Nanobody variants against a Burkholderiaceae plastocyanin

Target, plastocyanin from Burkholderiaceae: MSWHAANLRRRGGPRIGPAWLAGALLASVCFAATVDASASPRTYVVSIEGMRFDPPRLTVHRGDKVVWTNRDPFPHTVSASSHAFDSRSIAANASWTHVVRRSGSYPYLCRFHPTMQGTLTVQ

Starting nanobody, numbered sequentially along the chain: EVQLVESGGGLVQPGRSLTLSCAASGFTDETVQMGWYRQAPGKQRELVAAIWLKSVYKADSVKGRFTISRDNAKNSIYLQMNSLRPEDTALYYCAAFDFHNIFAYWGQGTQVTVSS

In silico complex, binder last:
């Protein structure tokens, strides 16, 4: 905002944008960068191994994909207690992909092994 | 129609052994997974061991001490428990799981108490 100011006046908006060379647009450049970085869905992997979900708790955002990969020799399921998702049987060495649509906290378990539990949090 | 009957629980001293048995009826297919769960007072139920086809799972807390086995001719599974400790005290449940119908069957449980 700020240096040299004889010729220009409307900076009043003091508040408008400082950005020297790149400075005047500093904030705006930051806007563009952050928006671009968040525009693409991310893919997360949860491993199923040793009768556990790893990680057992995962936070993602709407539109992301979550892939459960079964590395156990036993079949497993990924079944939300709310019924928001249910993979049905995931055979040994198979995977199941879920695209998250609605924000919320989704506790889930393996219906074959109910002591196997996890939580998917969607922001 | 599926029934699971556990036996072999009891009171034993630390360091001793027990064999639990679970006889199953109402299914004839060795591809059904079977396993042992346990629940101590005030704790959540936990999977102790499971067997399906040639695959075996054992919880870390019992590795080296417990062995699960299956006799398909008798539709039975066993849990050999060696070197028992007070923390093994729990109600032990047999479970069978039908992966086709995604349904679990539970026995009534057999109590194991390890104490001086």
């Amino acid at each position: 905002m700020s240096w040299h100011a004889a010729n220009l006046r409307r900076r009043g908006g003091p508040r408008i944008g400082p950005a020297w060379l790149a400075g005047a647009l500093l904030a705006s450049v930051c806007f563009a960068a952050t928006v671009d970085a968040s525009a693409s869905p991310r893919t997360y992997v949860v491993s199923i191994e040793g009768m556990r979900f790893d990680p057992p708790r995962l936070t993602v955002h709407r539109g992301d994909k979550v892939v459960w990969t079964n590395r156990d020799p036993f079949p497993h399921t990924v079944s939300a207690s709310s019924h928001a998702f249910d993979s049905r049987s995931i055979a040994a060495n198979a995977s199941w992909t879920h695209v998250v649509r609605r924000s919320g906290s989704y506790p889930y378990l393996c219906r074959f092994h109910p002591t196997m539990q996890g939580t998917l949090t969607v922001q | 129609e599926v029934q699971l009957v556990e036996s072999g629980g009891g009171l034993v001293q630390p360091g001793r052994s027990l064999t639990l048995s679970c006889a199953a009826s109402g299914f004839t297919d060795e591809t059904v997974q079977m396993g042992w769960y346990r629940q101590a007072p005030g704790k959540q139920r936990e999977l102790v061991a499971a067997i399906w086809l040639k695959s075996v799972y054992k919880a870390d807390s019992v590795k080296g001490r417990f062995t699960i086995s299956r006799d398909n001719a008798k539709n039975s599974i066993y849990l050999q428990m060696n070197s028992l400790r007070p923390e093994d005290t729990a109600l032990y449940y047999c479970a069978a799981f039908d992966f086709h119908n995604i349904f679990a069957y539970w026995g009534q449980g057999t109590q194991v108490t390890v104490s001086s």

Every structure and binding outcome described here was computed, and none was measured in an experiment.

Trial 1. A50Y was predicted to destabilize the complex relative to the starting design. Ala50, in the binder's CDR2, lay against target Phe74. Tyrosine kept that contact and also reached target Met51 and His113, so it touched more of the target without any benefit. A likely explanation is that the space beside Phe74 suited a methyl group and was crowded by a phenol ring. The starting design remained the incumbent.

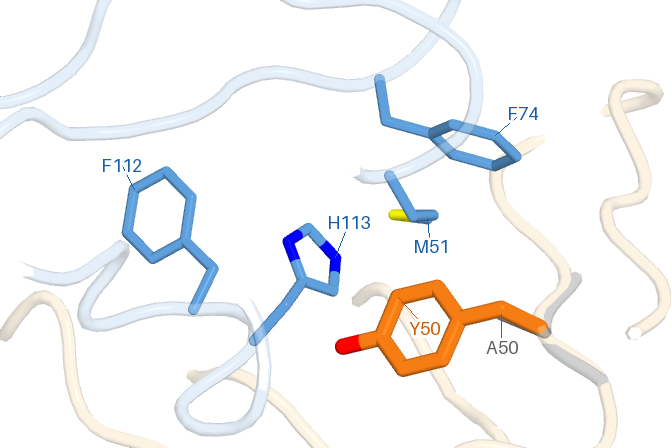
A50Y, with the old side chain in gray, the new one in orange, and target Met51, Phe74, Phe112 and His113 in blue. Throughout, dashed lines are the polar contacts of just the one model drawn; the text goes by what most predictions agree on, which may be fewer bonds.

Trial 2. I102Y was predicted to strengthen binding. In the binder's CDR3, Ile102 had rested against target Arg88, Arg111 and Phe112. Tyrosine retained these neighbors, extended to target Thr77 and formed a hydrogen bond to the backbone of target Ser89. A flat aromatic ring can lie along an arginine's guanidinium group or against another ring, which may explain why it suited this patch better than a branched aliphatic chain. The mutation was carried forward in the new incumbent.

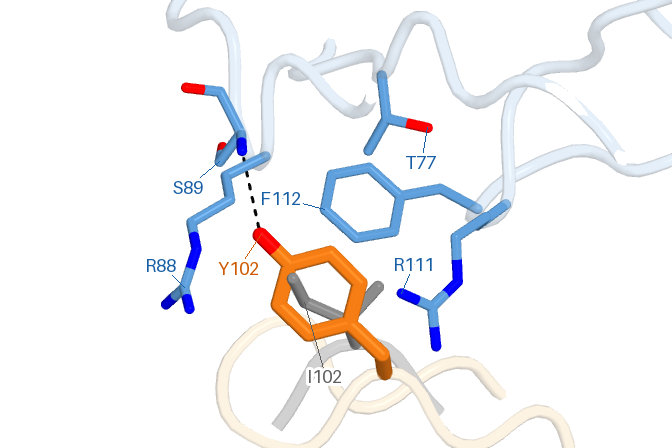
I102Y with target Thr77, Arg88, Ser89, Arg111 and Phe112.

Trial 3. I51D was expected to reduce affinity. The binder's Ile51, in CDR2, only grazed target Phe74, and aspartate did the same, so the contacts did not explain the loss. This position usually points into the body of a nanobody, where a charge could unsettle the loop that presents the neighboring residues. Isoleucine was retained.

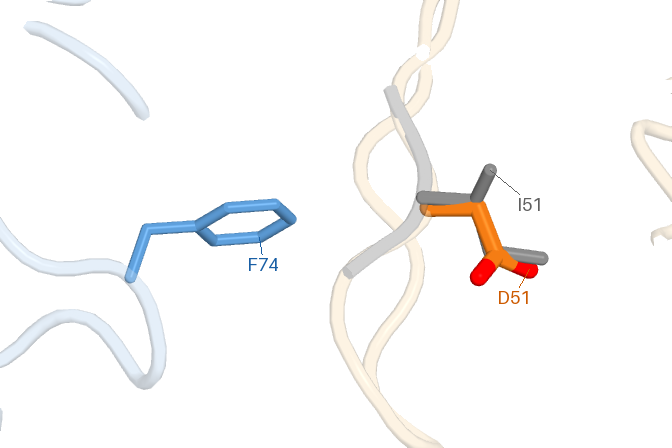
I51D with target Phe74.

Trial 4. S55F was predicted to stabilize the complex. Ser55 in the binder's CDR2 touched target Pro73 and Phe74, and phenylalanine met the same residues. Since the partners were unchanged, the gain probably came from covering their nonpolar rings more fully than a small serine could. The variant, now S55F/I102Y, became the incumbent.

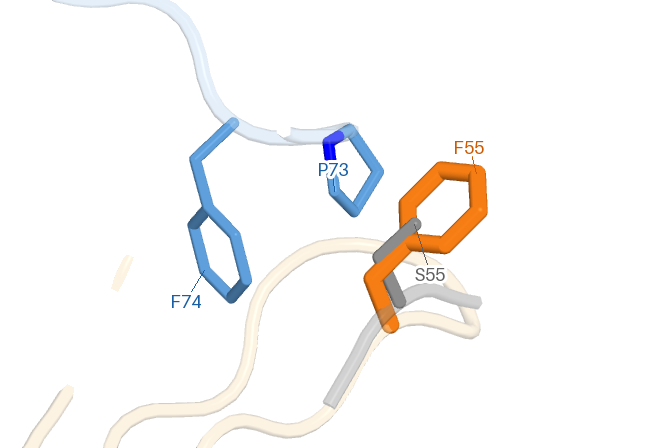
S55F beside target Pro73 and Phe74.

Trial 5. With F99V, binding was predicted to weaken. The binder's Phe99, in CDR3, had spanned target Pro75 and Phe112, whereas valine reached only Phe112. The effect spread to CDR1, where binder Gln33 gave up its packing against target Phe74 and His113 and leaned on Phe112 instead. The large ring seemed both to bridge separate target loops and to help position its neighbor. The mutation was dropped.

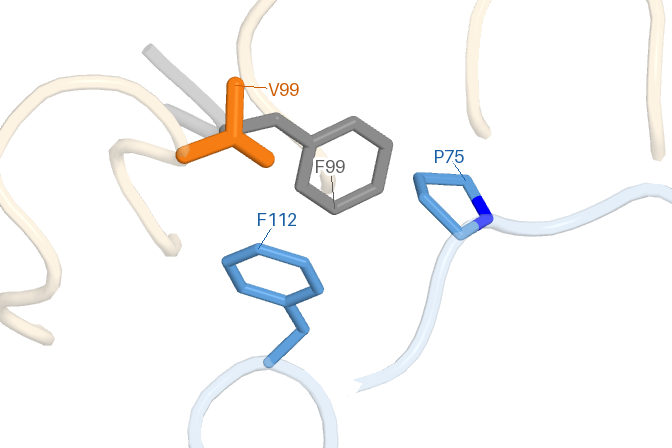
F99V with target Pro75 and Phe112.

Trial 6. Y102N was expected to reduce affinity. In the incumbent, binder Tyr102 lay against target Arg88, Arg111 and Phe112 and hydrogen-bonded to the Ser89 backbone. Asparagine made only marginal contact with Arg111. Although an amide can form hydrogen bonds, this one was apparently too short to reach across the site and offered little surface in place of the ring. Tyrosine stayed.

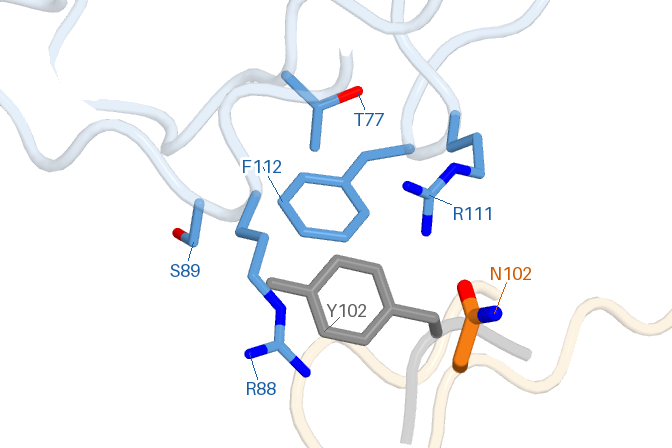
Y102N among target Thr77, Arg88, Ser89, Arg111 and Phe112.

Trial 7. F97Y was predicted to destabilize the complex. Phe97 in the binder's CDR3 sat against target Phe112, as did the tyrosine, so the contacts gave no clear cause. The added hydroxyl found no hydrogen-bond partner on the target, and it may have been costly to fit or to strip of water in a largely nonpolar spot. The incumbent was unchanged.

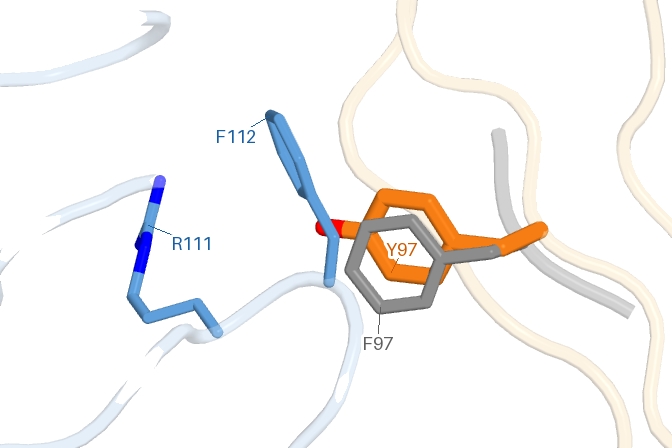
F97Y with target Arg111 and Phe112.

Trial 8. D98Q was expected to enhance affinity. Neither aspartate nor glutamine at this position in the binder's CDR3 made a persistent contact with the target. Elsewhere, binder Gln33 gained a hydrogen bond to the backbone of target Phe112. The benefit was presumably indirect: removing a negative charge between binder Phe97 and Phe99 may have let the loop settle differently, though the new bond was not necessarily the cause. The incumbent became S55F/D98Q/I102Y.

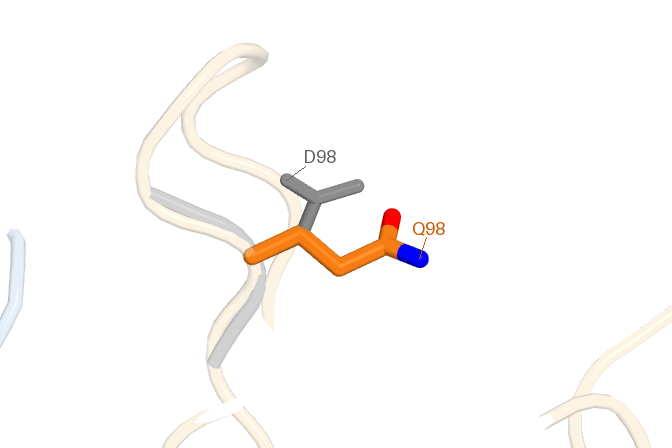
D98Q, with no target residue near enough to be drawn.

Trial 9. Y102L was predicted to weaken binding sharply. By this point binder Tyr102 hydrogen-bonded to target Arg88 as well as to the Ser89 backbone, while lying against Arg88, Arg111 and Phe112. Leucine kept only the contacts with Arg111 and Phe112, and the bond from binder Gln33 to the target Phe112 backbone also disappeared. Hydrophobicity alone appeared insufficient here, perhaps because a branched chain could not present a broad face to the arginines. The mutation was not kept.

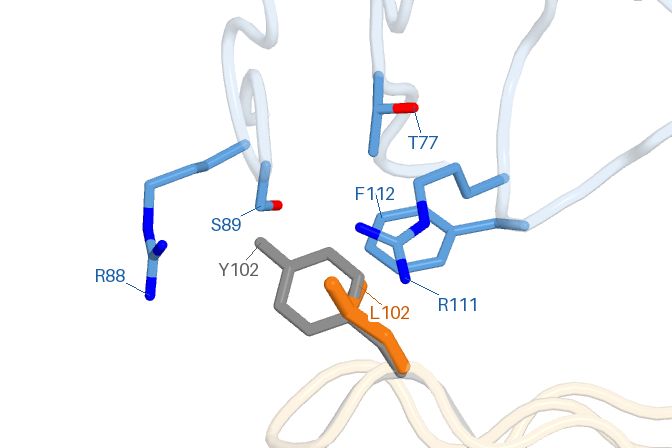
Y102L with target Thr77, Arg88, Ser89, Arg111 and Phe112.

Trial 10. Q33E left predicted affinity about the same. The binder's Gln33, in CDR1, touched target Phe74 and His113 and hydrogen-bonded to His113 and the Phe112 backbone. Glutamate preserved all but the backbone bond, consistent with a carboxylate that can accept hydrogen bonds but cannot donate them. Binder framework residue Arg45 also came into contact with target Thr115. The backbone bond therefore seemed either minor or readily offset. The incumbent kept glutamine.

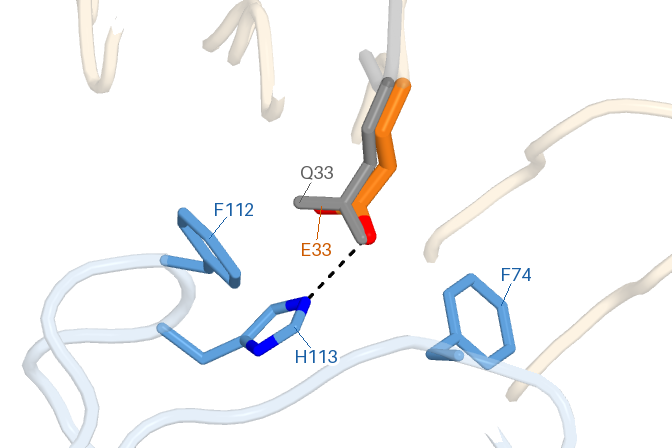
Q33E beside target Phe74, Phe112 and His113.

Trial 11. F55H was predicted to leave the stability of the complex essentially unchanged. Histidine at this CDR2 position of the binder covered target Pro73 and Phe74, just as phenylalanine had. A smaller and more polar ring served about as well, suggesting that adequate bulk mattered more than strong hydrophobicity. With no clear gain, phenylalanine was retained.

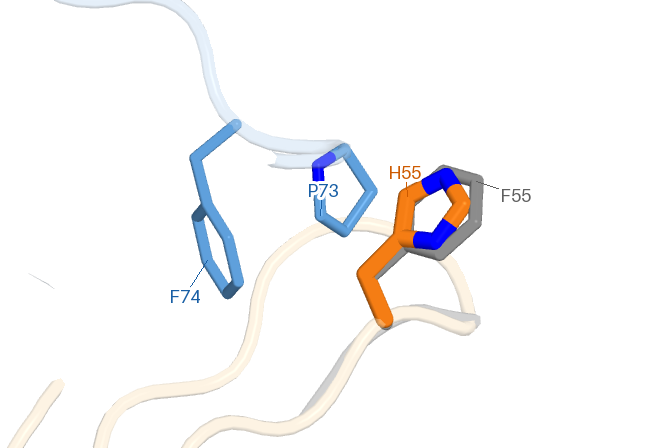
F55H with target Pro73 and Phe74.

Trial 12. F97Y, repeated on the incumbent that now carried Gln98, was predicted to destabilize the complex severely. In this background binder Phe97 touched target Pro114 as well as Phe112. Tyrosine held on to Phe112 alone, and binder Gln33 lost its bond to the target Phe112 backbone. The direction matched trial 7 and the penalty was larger, possibly because accommodating the hydroxyl now disturbed a closer fit against this target loop. The mutation was again discarded.

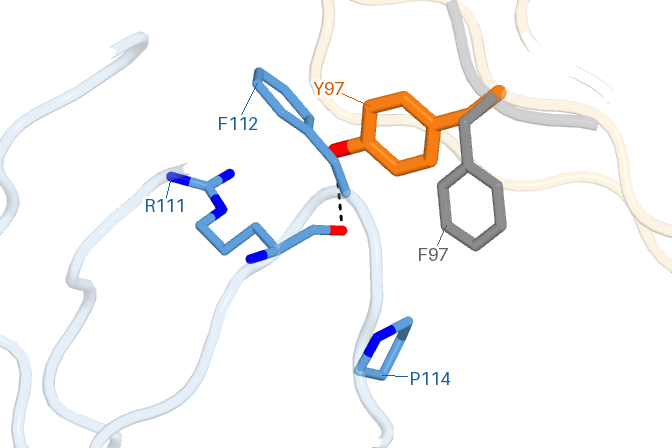
F97Y with target Arg111, Phe112 and Pro114.

Trial 13. Y102Q was predicted to weaken binding. Glutamine at binder position 102 reached target Arg111 and Phe112 and made a new hydrogen bond to Arg111. However, it lost tyrosine's packing and hydrogen bonding with target Arg88, along with the bond to the Ser89 backbone. A flexible polar chain apparently could not replace the ring, even when it found a partner of its own. The incumbent stood.

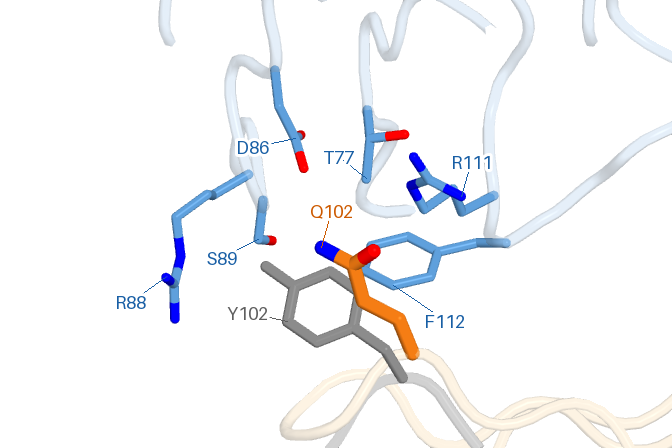
Y102Q among target Thr77, Asp86, Arg88, Ser89, Arg111 and Phe112.

Trial 14. For Y102F, no appreciable change in affinity was expected. Without the hydroxyl, the binder residue lost its hydrogen bonds to target Arg88 and the Ser89 backbone, but it still lay against Arg88, Arg111 and Phe112. This mutation separated the ring from its polar tip. Taken with the poorer predictions for isoleucine, asparagine, leucine and glutamine, it pointed to the aromatic ring as the main contributor. Tyrosine remained in the incumbent.

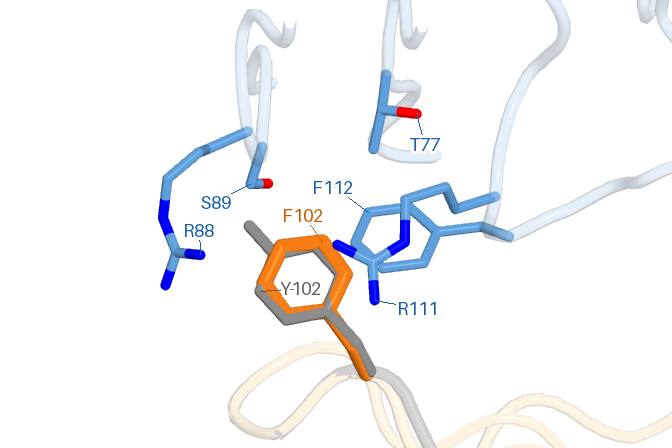
Y102F with target Thr77, Arg88, Ser89, Arg111 and Phe112.

Trial 15. W52V was expected to reduce affinity greatly. The binder's Trp52, in CDR2, had rested on target Phe74 and Pro75. The valine variant could not be placed reliably on the target, so its contacts could not be read. The broad indole was probably an anchor on this nonpolar loop, supplying surface that a short branched side chain could not. Tryptophan was kept.

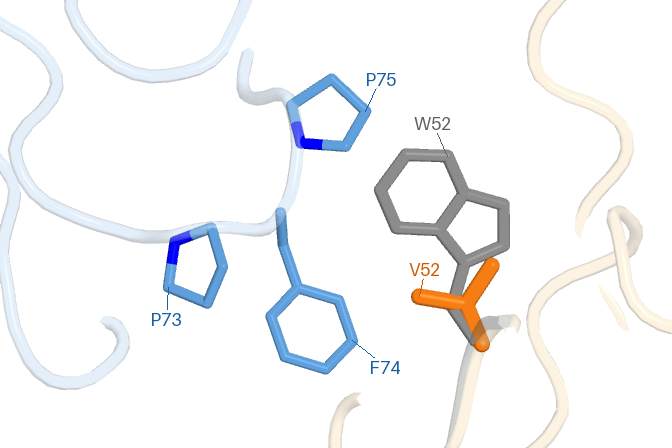
W52V, superimposed on the incumbent's pose, with target Pro73, Phe74 and Pro75.

Trial 16. I51V was predicted to have little effect on binding. Like isoleucine, valine at this CDR2 position of the binder only brushed target Phe74. The contrast with aspartate in trial 3 fitted a structural role, in which a slightly smaller hydrophobic residue was acceptable and a charged one was not. The incumbent retained Ile51.

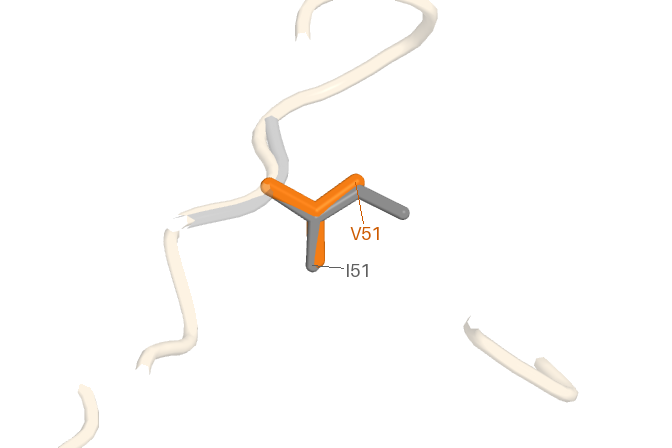
I51V, with no target residue within drawing range.

Trial 17. F97V left the predicted stability of the complex about where it was. Valine in the binder's CDR3 kept the contact with target Phe112 but lost Pro114, and binder Gln33 lost both its bond to the Phe112 backbone and its packing against target His113. Meanwhile, binder Arg45, Tyr102 and Trp106 gained contacts with target Thr115, Thr77 and Pro114, respectively. These gains may have balanced the losses. The interface seemed able to adjust around a smaller nonpolar residue here more easily than around tyrosine. The mutation was not carried forward.

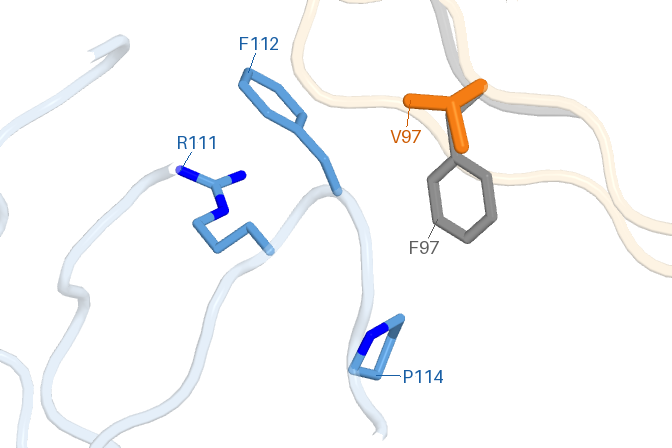
F97V beside target Arg111, Phe112 and Pro114.

Trial 18. F55I was expected to leave affinity much the same. Isoleucine at binder position 55 touched target Pro73 and Phe74, as every residue tried there had. Because it performed like phenylalanine and histidine, an aromatic ring appeared unnecessary, and the shared advantage over serine was probably size. The incumbent was unchanged.

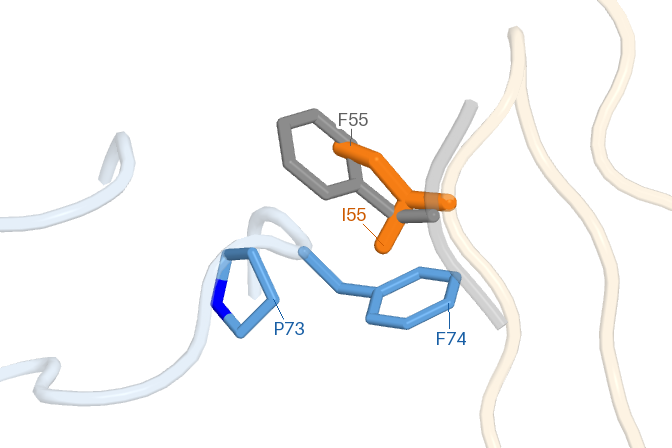
F55I with target Pro73 and Phe74.

The best design overall was the incumbent established in trial 8, S55F/D98Q/I102Y. It was predicted to bind far more strongly than the starting nanobody, and its interface was modelled with confidence.

Final sequence: EVQLVESGGGLVQPGRSLTLSCAASGFTDETVQMGWYRQAPGKQRELVAAIWLKFVYKADSVKGRFTISRDNAKNSIYLQMNSLRPEDTALYYCAAFQFHNYFAYWGQGTQVTVSS

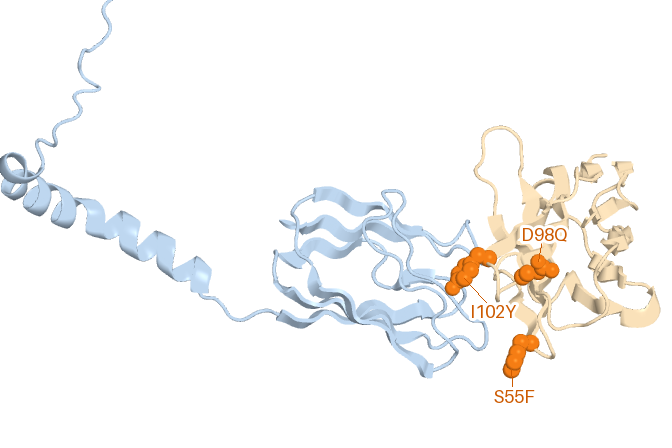
The whole final complex, with the target in pale blue, the binder in pale orange and the side chains of S55F/D98Q/I102Y as orange spheres.

On the target's nonpolar stretch from Pro73 to Pro75, the predictions favored broad coverage by the binder's CDR2. That meant a large ring at Trp52, a small side chain at Ala50, and something bulkier than serine at position 55, where phenylalanine, histidine and isoleucine were comparable. Binder Phe99 linked target Pro75 to Phe112. Binder Tyr57 lay over target Gly50, Met51 and Phe74, while framework Leu47 and Tyr37 met target Met51 and Thr115, respectively, although these positions were never varied.

Around target Arg88, Arg111 and Phe112, the predictions favored an aromatic residue at binder position 102, either tyrosine or phenylalanine. Along target Phe112 to Pro114, they favored nonpolar phenylalanine or valine at binder position 97 and accepted glutamine or glutamate at 33 as a hydrogen-bond partner for target His113. Away from the main contacts, the binder fared better with glutamine at 98 and a branched hydrophobic residue at 51 than with aspartate at either. The other binder choices to avoid were tyrosine at 50 or 97, valine at 52 or 99, and aliphatic or amide side chains at 102. Overall, predicted binding appeared to depend more on well-fitted rings and nonpolar surface than on any single hydrogen bond that was tested.